Interviewer: The target is a plasmid stabilization protein from Flavobacteriaceae: MEVVWGKKAENSYFKELERINNYHSQKEVENFKKLVDQIIYNLKTSVLEGKVSQKTKFNSFVISKQTTLYFDVNKEKSRLELLLFWQNKEDPSKLIEFLKEFE

The starting nanobody, numbered sequentially along the chain, is: QVQLVESGGGLVQPGGRLRLSCAASGFTDDDYVVQWYRQSPGTERELVAAIIIEDGSTDYGDSVKGRFTISRDNAKTTVYLEMNSLKPEDTATYYCSAIYLYQFYWGRGTQVTVSS

Computed backbone of the complex, before any changes:
Amino acid sequence: MEVVWGKKAENSYFKELERINNYHSQKEVENFKKLVDQIIYNLKTSVLEGKVSQKTKFNSFVISKQTTLYFDVNKEKSRLELLLFWQNKEDPSKLIEFLKEFE
Amino acid sequence: QVQLVESGGGLVQPGGRLRLSCAASGFTDDDYVVQWYRQSPGTERELVAAIIIEDGSTDYGDSVKGRFTISRDNAKTTVYLEMNSLKPEDTATYYCSAIYLYQFYWGRGTQVTVSS
Repeated sequence: MEVVWGKKAENSYFKELERINNYHSQKEVENFKKLVDQIIYNLKTSVLEGKVSQKTKFNSFVISKQTTLYFDVNKEKSRLELLLFWQNKEDPSKLIEFLKEFE
Repeated sequence: QVQLVESGGGLVQPGGRLRLSCAASGFTDDDYVVQWYRQSPGTERELVAAIIIEDGSTDYGDSVKGRFTISRDNAKTTVYLEMNSLKPEDTATYYCSAIYLYQFYWGRGTQVTVSS
């Protein structure tokens, strides 16, 4: 199972690291990195065990009050694609606009 | 010290129902996410449901959507998992988990067995 980071997922991940560092400290930044690694591992395993289906809409995982990970499953290509680390308090119309880009 | 203690597991027949409880303590505010995971022998943990404690927003795994309901009490100290229309494939150890300050915390688990 290949994990692919979309460009906007990479950019939003680094923006989230910056936000955490500004609001908290480097300790919380390292905790977030480890948390994301564990989430990705669990998602890969859940896909391999047939517990996550390929949907017509993107899948999500709530990481915190602040952040939700959006991802896509492509079983034909054996891929888990990370799409966006979304800021939950941002304008929902921006999320809708972003997700249309991947349709 | 964050503590999560599960209860309510047991033996139930197919089609039955159970309610699991997770007593949460040691948090200094309500800025955390509580989750239920389950694990059968020979598999990895599967996310079942999640709730954002502050606003009560919920999410569910595909295999339990429509049958299970996650909720919290008014004091935000106990999280529940109402399990309806139980099937043998729901047999697992159920774990309460929290994400707080970007770290996972885990309870010890409670056994649910669905068998005739």

Designer: Every structure and binding outcome here is a computational prediction rather than a measurement.

Interviewer: The first step changes binder aspartate 55 to glycine and tyrosine 100 to tryptophan. Neither original residue steadily touches the target. True or false: predicted binding weakens.

Designer: False; it improves, and this becomes the parent sequence. Neither new residue makes steady contact either, so the contacts don't explain the gain, and neither substitution can be credited alone.

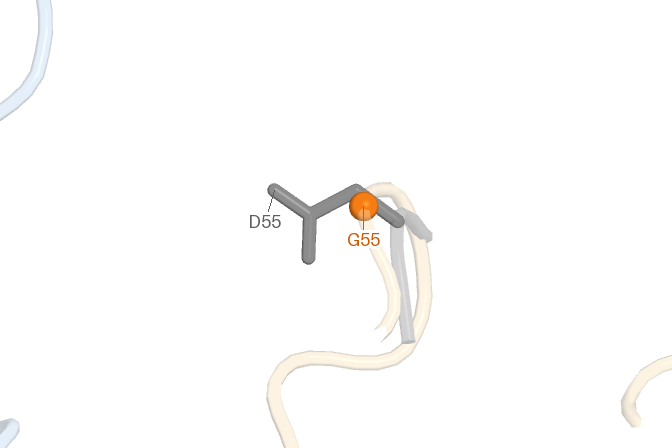
Aspartate 55 to glycine, with no target residue near enough to draw; close-ups show old side chains in gray, new in orange and target residues in blue. Dashes in these pictures mark polar contacts in a single prediction; only those that persist from model to model count as bonds in the text.

Interviewer: Next are glutamate 54 to valine and phenylalanine 104 to methionine. Glu54 in CDR2 forms a salt bridge with target Lys65; Phe104 in CDR3 rests against target Leu35, Gln38 and Ile39. Before I order this, is it predicted to hurt binding?

Designer: Yes, modelled binding suffers, so the parent sequence stays. Val54 only grazes Lys65, Met104 only grazes target Leu35 and Phe61, and the binder shifts. Losing either the charge pair or the broad ring could be responsible.

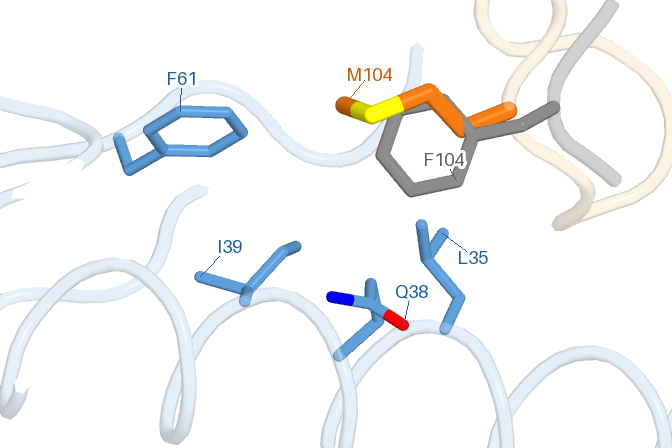
Phenylalanine 104 to methionine, with target Leu35, Gln38, Ile39 and Phe61.

Interviewer: At those same contacts, does glutamate 54 to aspartate with phenylalanine 104 to glutamine compromise predicted recognition?

Designer: It does, and we keep neither. Asp54 retains the salt bridge, but Gln104 hardly reaches target Leu35. The binder shifts, and its framework Glu44 and Glu46 lose contacts with target Thr45, Glu49 and Lys51. That suggests a polar amide poorly replaces the ring, though the shorter acid may contribute.

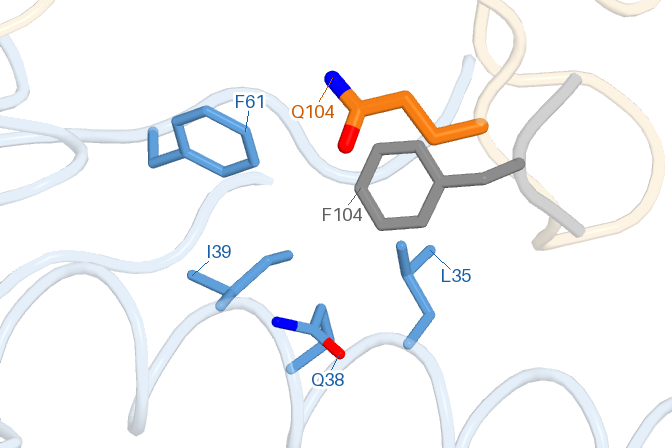
Phenylalanine 104 to glutamine, with target Leu35, Gln38, Ile39 and Phe61.

Interviewer: Now isoleucine 52 to threonine and isoleucine 99 to threonine. Ile52 lies against target Val62 and Lys65, Ile99 against target Leu35 and Ile63. How does predicted affinity compare with the parent sequence?

Designer: It falls far short, and both are discarded. No reliable binding arrangement emerges. Threonine is smaller and more polar, which probably suits these largely hydrophobic contacts poorly, but this step cannot separate the substitutions.

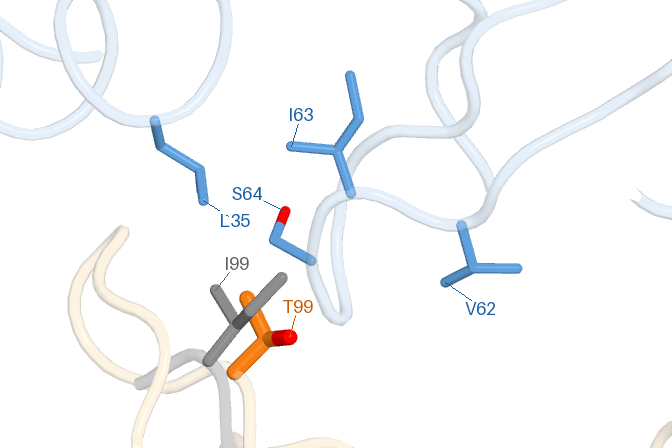
Isoleucine 99 to threonine, with target Leu35, Val62, Ile63 and Ser64.

Interviewer: Binder Ser57 in CDR2 has no steady target contact. Does serine 57 to alanine raise, lower or preserve computed binding?

Designer: It roughly preserves it, and the parent sequence stands. Alanine makes no steady contact either, so the hydroxyl appears dispensable.

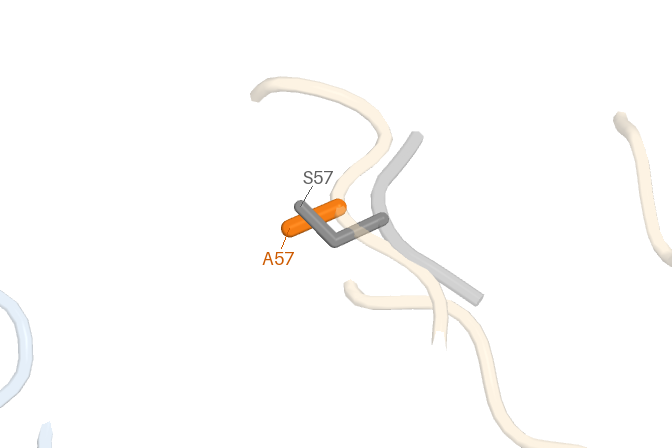
Serine 57 to alanine, with no target residue near enough to draw.

Interviewer: Take leucine 101 to serine with phenylalanine 104 to glycine. Leu101 brushes target His24 and Asn31, while Phe104 covers target Leu35, Gln38 and Ile39. Does predicted binding rise?

Designer: No, it falls sharply, so both are dropped. Ser101 skims target Glu28 and Asn31, Gly104 skims Leu35, and the binder shifts, trading framework contacts. Removing the ring plausibly leaves the target helix uncovered, although Ser101 may share the blame.

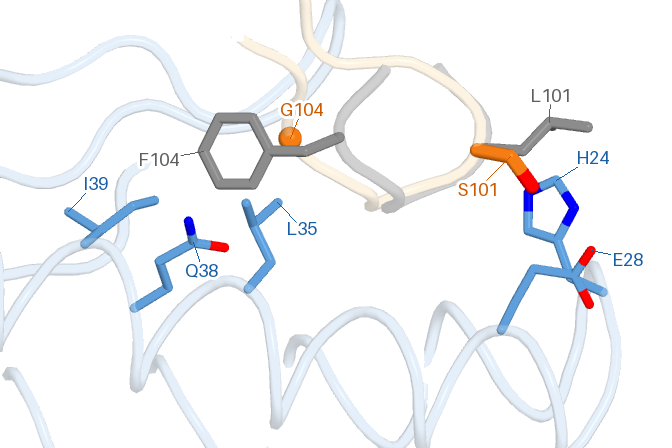
Leucine 101 to serine and phenylalanine 104 to glycine, with target His24, Glu28, Leu35, Gln38 and Ile39.

Interviewer: Consider phenylalanine 104 to tyrosine alone, on that same patch. True or false: predicted binding weakens.

Designer: True, so Phe104 stays. Tyrosine keeps the same partners, but binder Val33 loses target Val62, and binder Ile99 loses target Ile63. Accommodating the added hydroxyl may disturb neighboring packing.

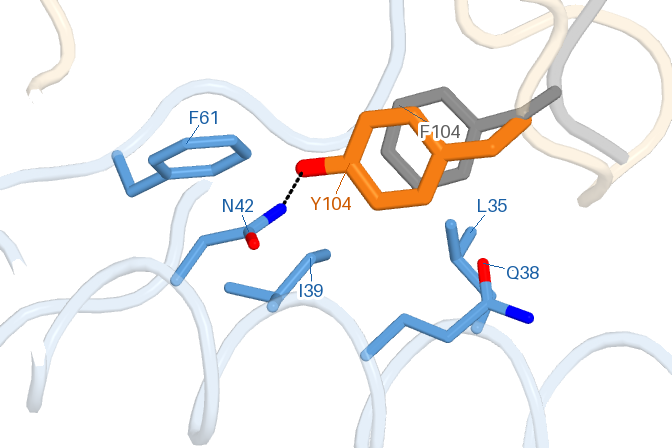
Phenylalanine 104 to tyrosine, with target Leu35, Gln38, Ile39, Asn42 and Phe61.

Interviewer: Next, glutamate 54 to alanine and tyrosine 102 to threonine. Glu54 pairs with target Lys65. Tyr102 in CDR3 hydrogen-bonds to target Arg19 and nestles against Ile20, Glu28, Asn31 and Phe32. Before I order it, should I expect binding to suffer?

Designer: Yes, severely in the prediction, and neither is kept. The binder has no dependable placement. A charge pair and a large aromatic group disappear together, and either loss could matter.

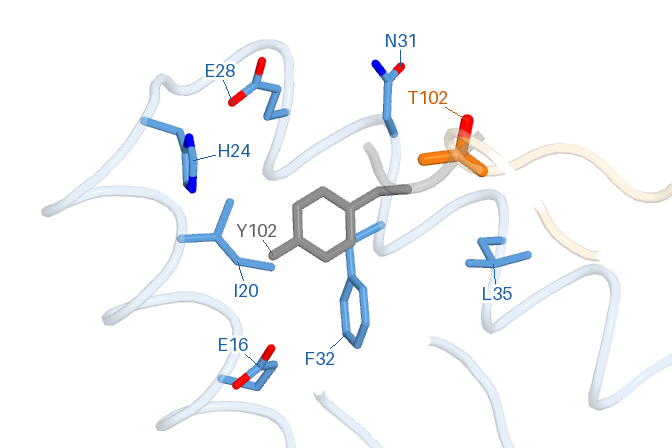
Tyrosine 102 to threonine, with target Ile20, Glu28, Asn31, Phe32 and neighbors.

Interviewer: Does tyrosine 102 to valine with glutamine 103 to threonine compromise modelled recognition? Tyr102 has the contacts just described, and Gln103 leans on target Asn31.

Designer: Yes, greatly, so the parent sequence remains. No convincing complex is predicted. These short, branched side chains probably cannot reach across the target's helices as the originals do, though their effects are entangled.

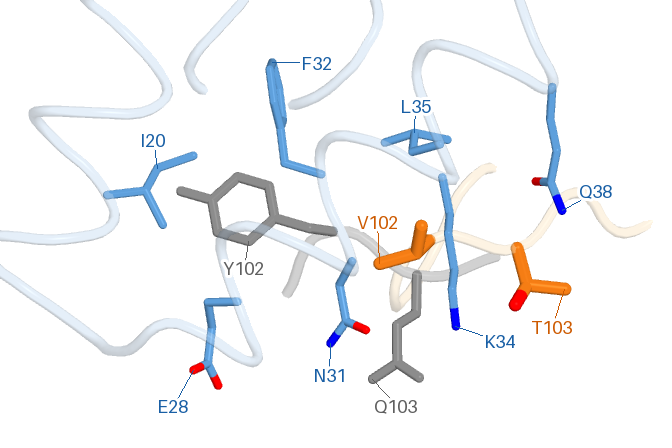
Tyrosine 102 to valine and glutamine 103 to threonine, with target Ile20, Glu28, Asn31, Phe32 and neighbors.

Interviewer: Binder Val34 in CDR1 makes no steady target contact. How does valine 34 to alanine compare with the parent sequence in predicted affinity?

Designer: It outperforms it and becomes the new parent sequence. Ala34 has no steady contact either, but binder Ile99 gains target Phe61, while binder Asp31 loosens from target Lys65. The effect looks indirect: a smaller side chain may let the loops settle differently.

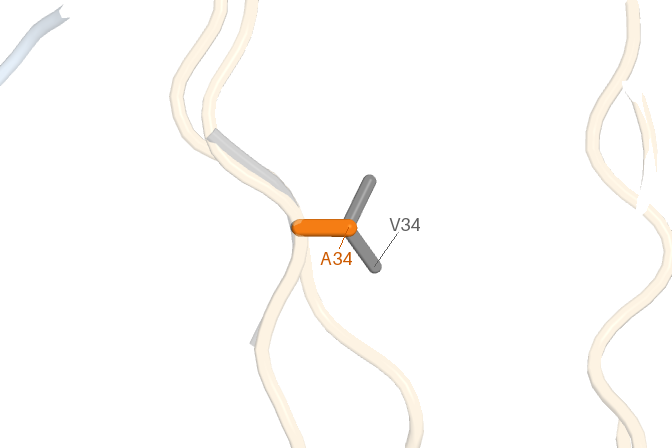
Valine 34 to alanine, with no target residue near enough to draw.

Interviewer: Binder Val33 sits against target Val62 and Ser64. Does valine 33 to isoleucine raise, lower or preserve predicted binding?

Designer: It lowers it drastically, and Val33 stays. No trustworthy arrangement is found. Isoleucine adds just one carbon, which suggests a snug fit against this target strand.

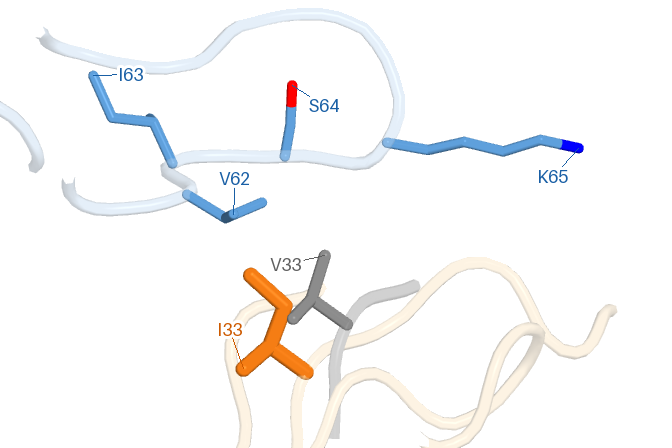
Valine 33 to isoleucine, with target Val62, Ile63, Ser64 and Lys65.

Interviewer: Binder Gln35 lightly touches target Phe61 and Val62. Does computed binding rise after glutamine 35 to phenylalanine?

Designer: No, it drops steeply, so we retain glutamine. The ring does press against Phe61, and binder Asp31 regains target Lys65, but framework Glu44 and Glu46 lose target Glu49 and Lys51. The added bulk may gain local packing at the expense of the wider fit.

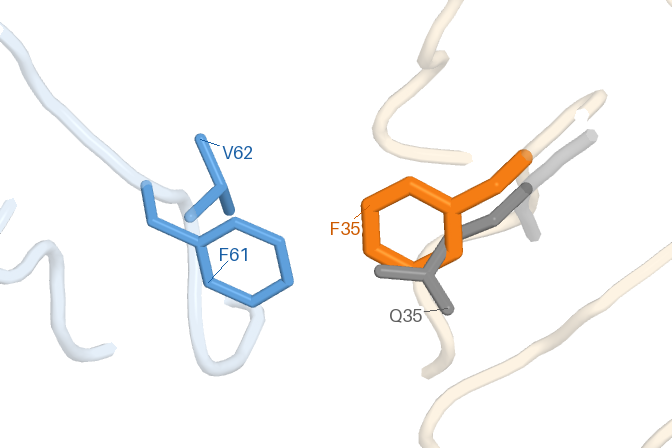
Glutamine 35 to phenylalanine, with target Phe61 and Val62.

Interviewer: Now valine 33 to threonine and leucine 101 to alanine. Val33 meets target Val62 and Ser64; Leu101 grazes target Asn31. True or false: predicted binding weakens.

Designer: True, by a wide margin, and both are set aside. Thr33 keeps Ser64 but loses Val62, while Ala101 still grazes Asn31. The binder shifts, and its Glu44 loses target Thr45 and Glu49. Position 33 may need valine's nonpolar character as well as its size, but Ala101 could contribute.

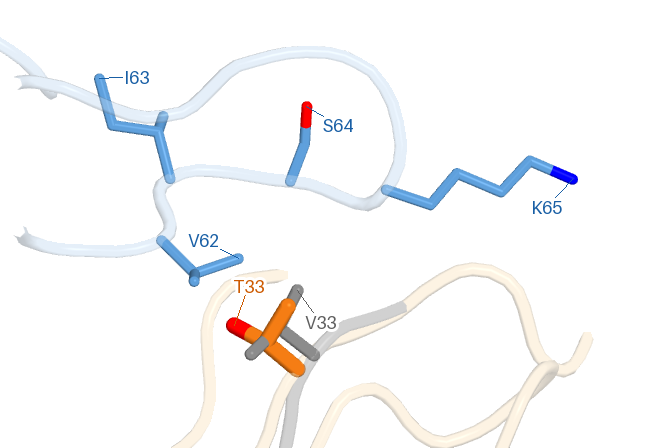
Valine 33 to threonine, with target Val62, Ile63, Ser64 and Lys65.

Interviewer: Tyr102 still bonds to target Arg19 and contacts Ile20, Glu28, Asn31 and Phe32. Before I order tyrosine 102 to leucine, is it predicted to hurt?

Designer: Yes, modelled binding suffers badly, with no credible placement, so tyrosine stays. This substitution stands alone, and suggests hydrophobicity is insufficient here: leucine lacks both the flat ring and the hydroxyl.

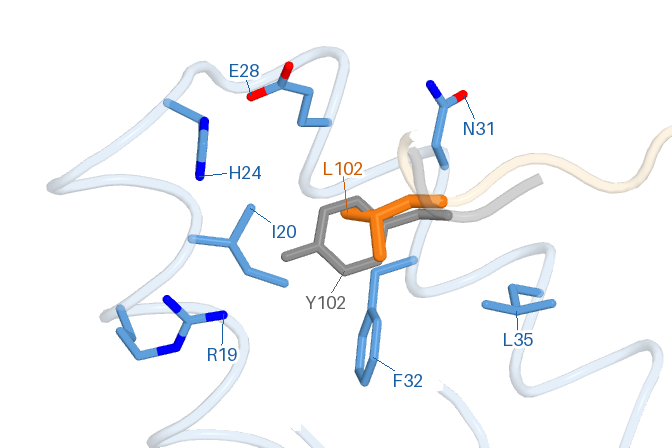
Tyrosine 102 to leucine, with target Arg19, Ile20, Glu28, Asn31, Phe32 and neighbors.

Interviewer: Does aspartate 31 to asparagine with tyrosine 102 to asparagine compromise predicted recognition? Binder Asp31 just brushes target Lys65 and Gln66, and Tyr102 occupies the same helical site.

Designer: Yes, heavily, and neither carries forward. The complex is again uncertain. Asparagine can hydrogen-bond but probably lacks tyrosine's reach and surface; the effect of neutralizing Asp31 is unresolved.

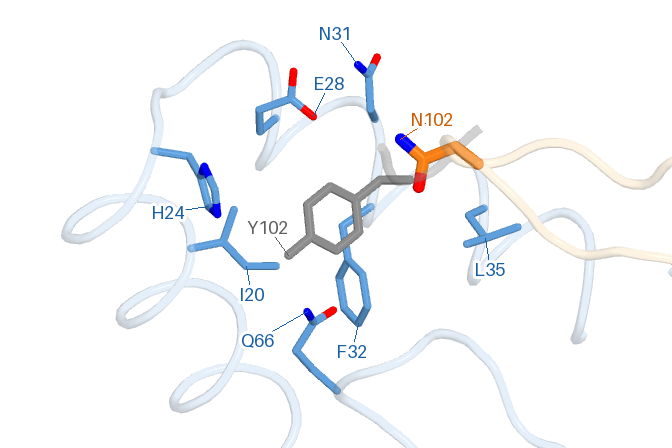
Tyrosine 102 to asparagine, with target Ile20, Glu28, Asn31, Phe32 and neighbors.

Interviewer: Binder Ile99 now contacts target Leu35, Phe61 and Ile63. How does isoleucine 99 to threonine alone compare with the parent sequence in predicted affinity?

Designer: It falls far short, with no reliable arrangement, and is rejected. This substitution alone is enough for a large predicted loss, probably because a smaller, polar side chain fits poorly among hydrophobic partners.

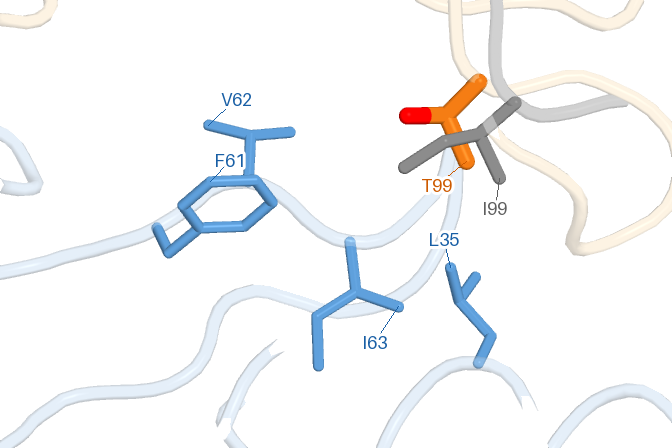
Isoleucine 99 to threonine, with target Leu35, Phe61, Val62 and Ile63.

Interviewer: Which design is best overall?

Designer: The one combining aspartate 55 to glycine, tyrosine 100 to tryptophan and valine 34 to alanine. It is predicted to bind far better than the start, with moderate confidence in its interface. Its sequence is: QVQLVESGGGLVQPGGRLRLSCAASGFTDDDYVAQWYRQSPGTERELVAAIIIEGGSTDYGDSVKGRFTISRDNAKTTVYLEMNSLKPEDTATYYCSAIWLYQFYWGRGTQVTVSS

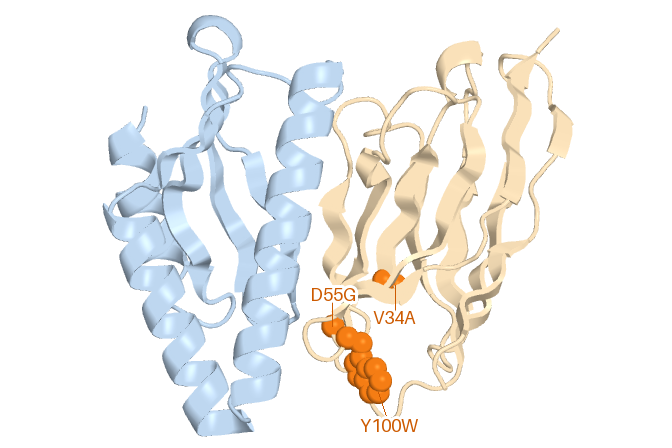
The final complex, with target in pale blue, binder in pale orange and side chains differing from the start as orange spheres.

Interviewer: What does this target want from a binder?

Designer: The predictions favor aromatic residues against its helices: tyrosine at binder position 102, bonding to target Arg19 beside Ile20 and Phe32, and phenylalanine at 104, over target Leu35 and Ile39. They favor isoleucine at 99, bridging target Leu35, Phe61 and Ile63, and valine at 33, against target Val62 and Ser64.

Binder Ile52 and Glu54 supply packing and an opposite charge at target Lys65, though neither is tested alone. The framework participates too, with Glu44 and Glu46 near target Glu49 and Lys51, and Leu47 on target Phe61.

Avoid smaller or more polar replacements at 99, 102 and 104, and extra bulk at 33 or 35. The predicted gains come from positions without steady target contact, so the favored approach is to preserve the contacting side chains and vary their neighbors.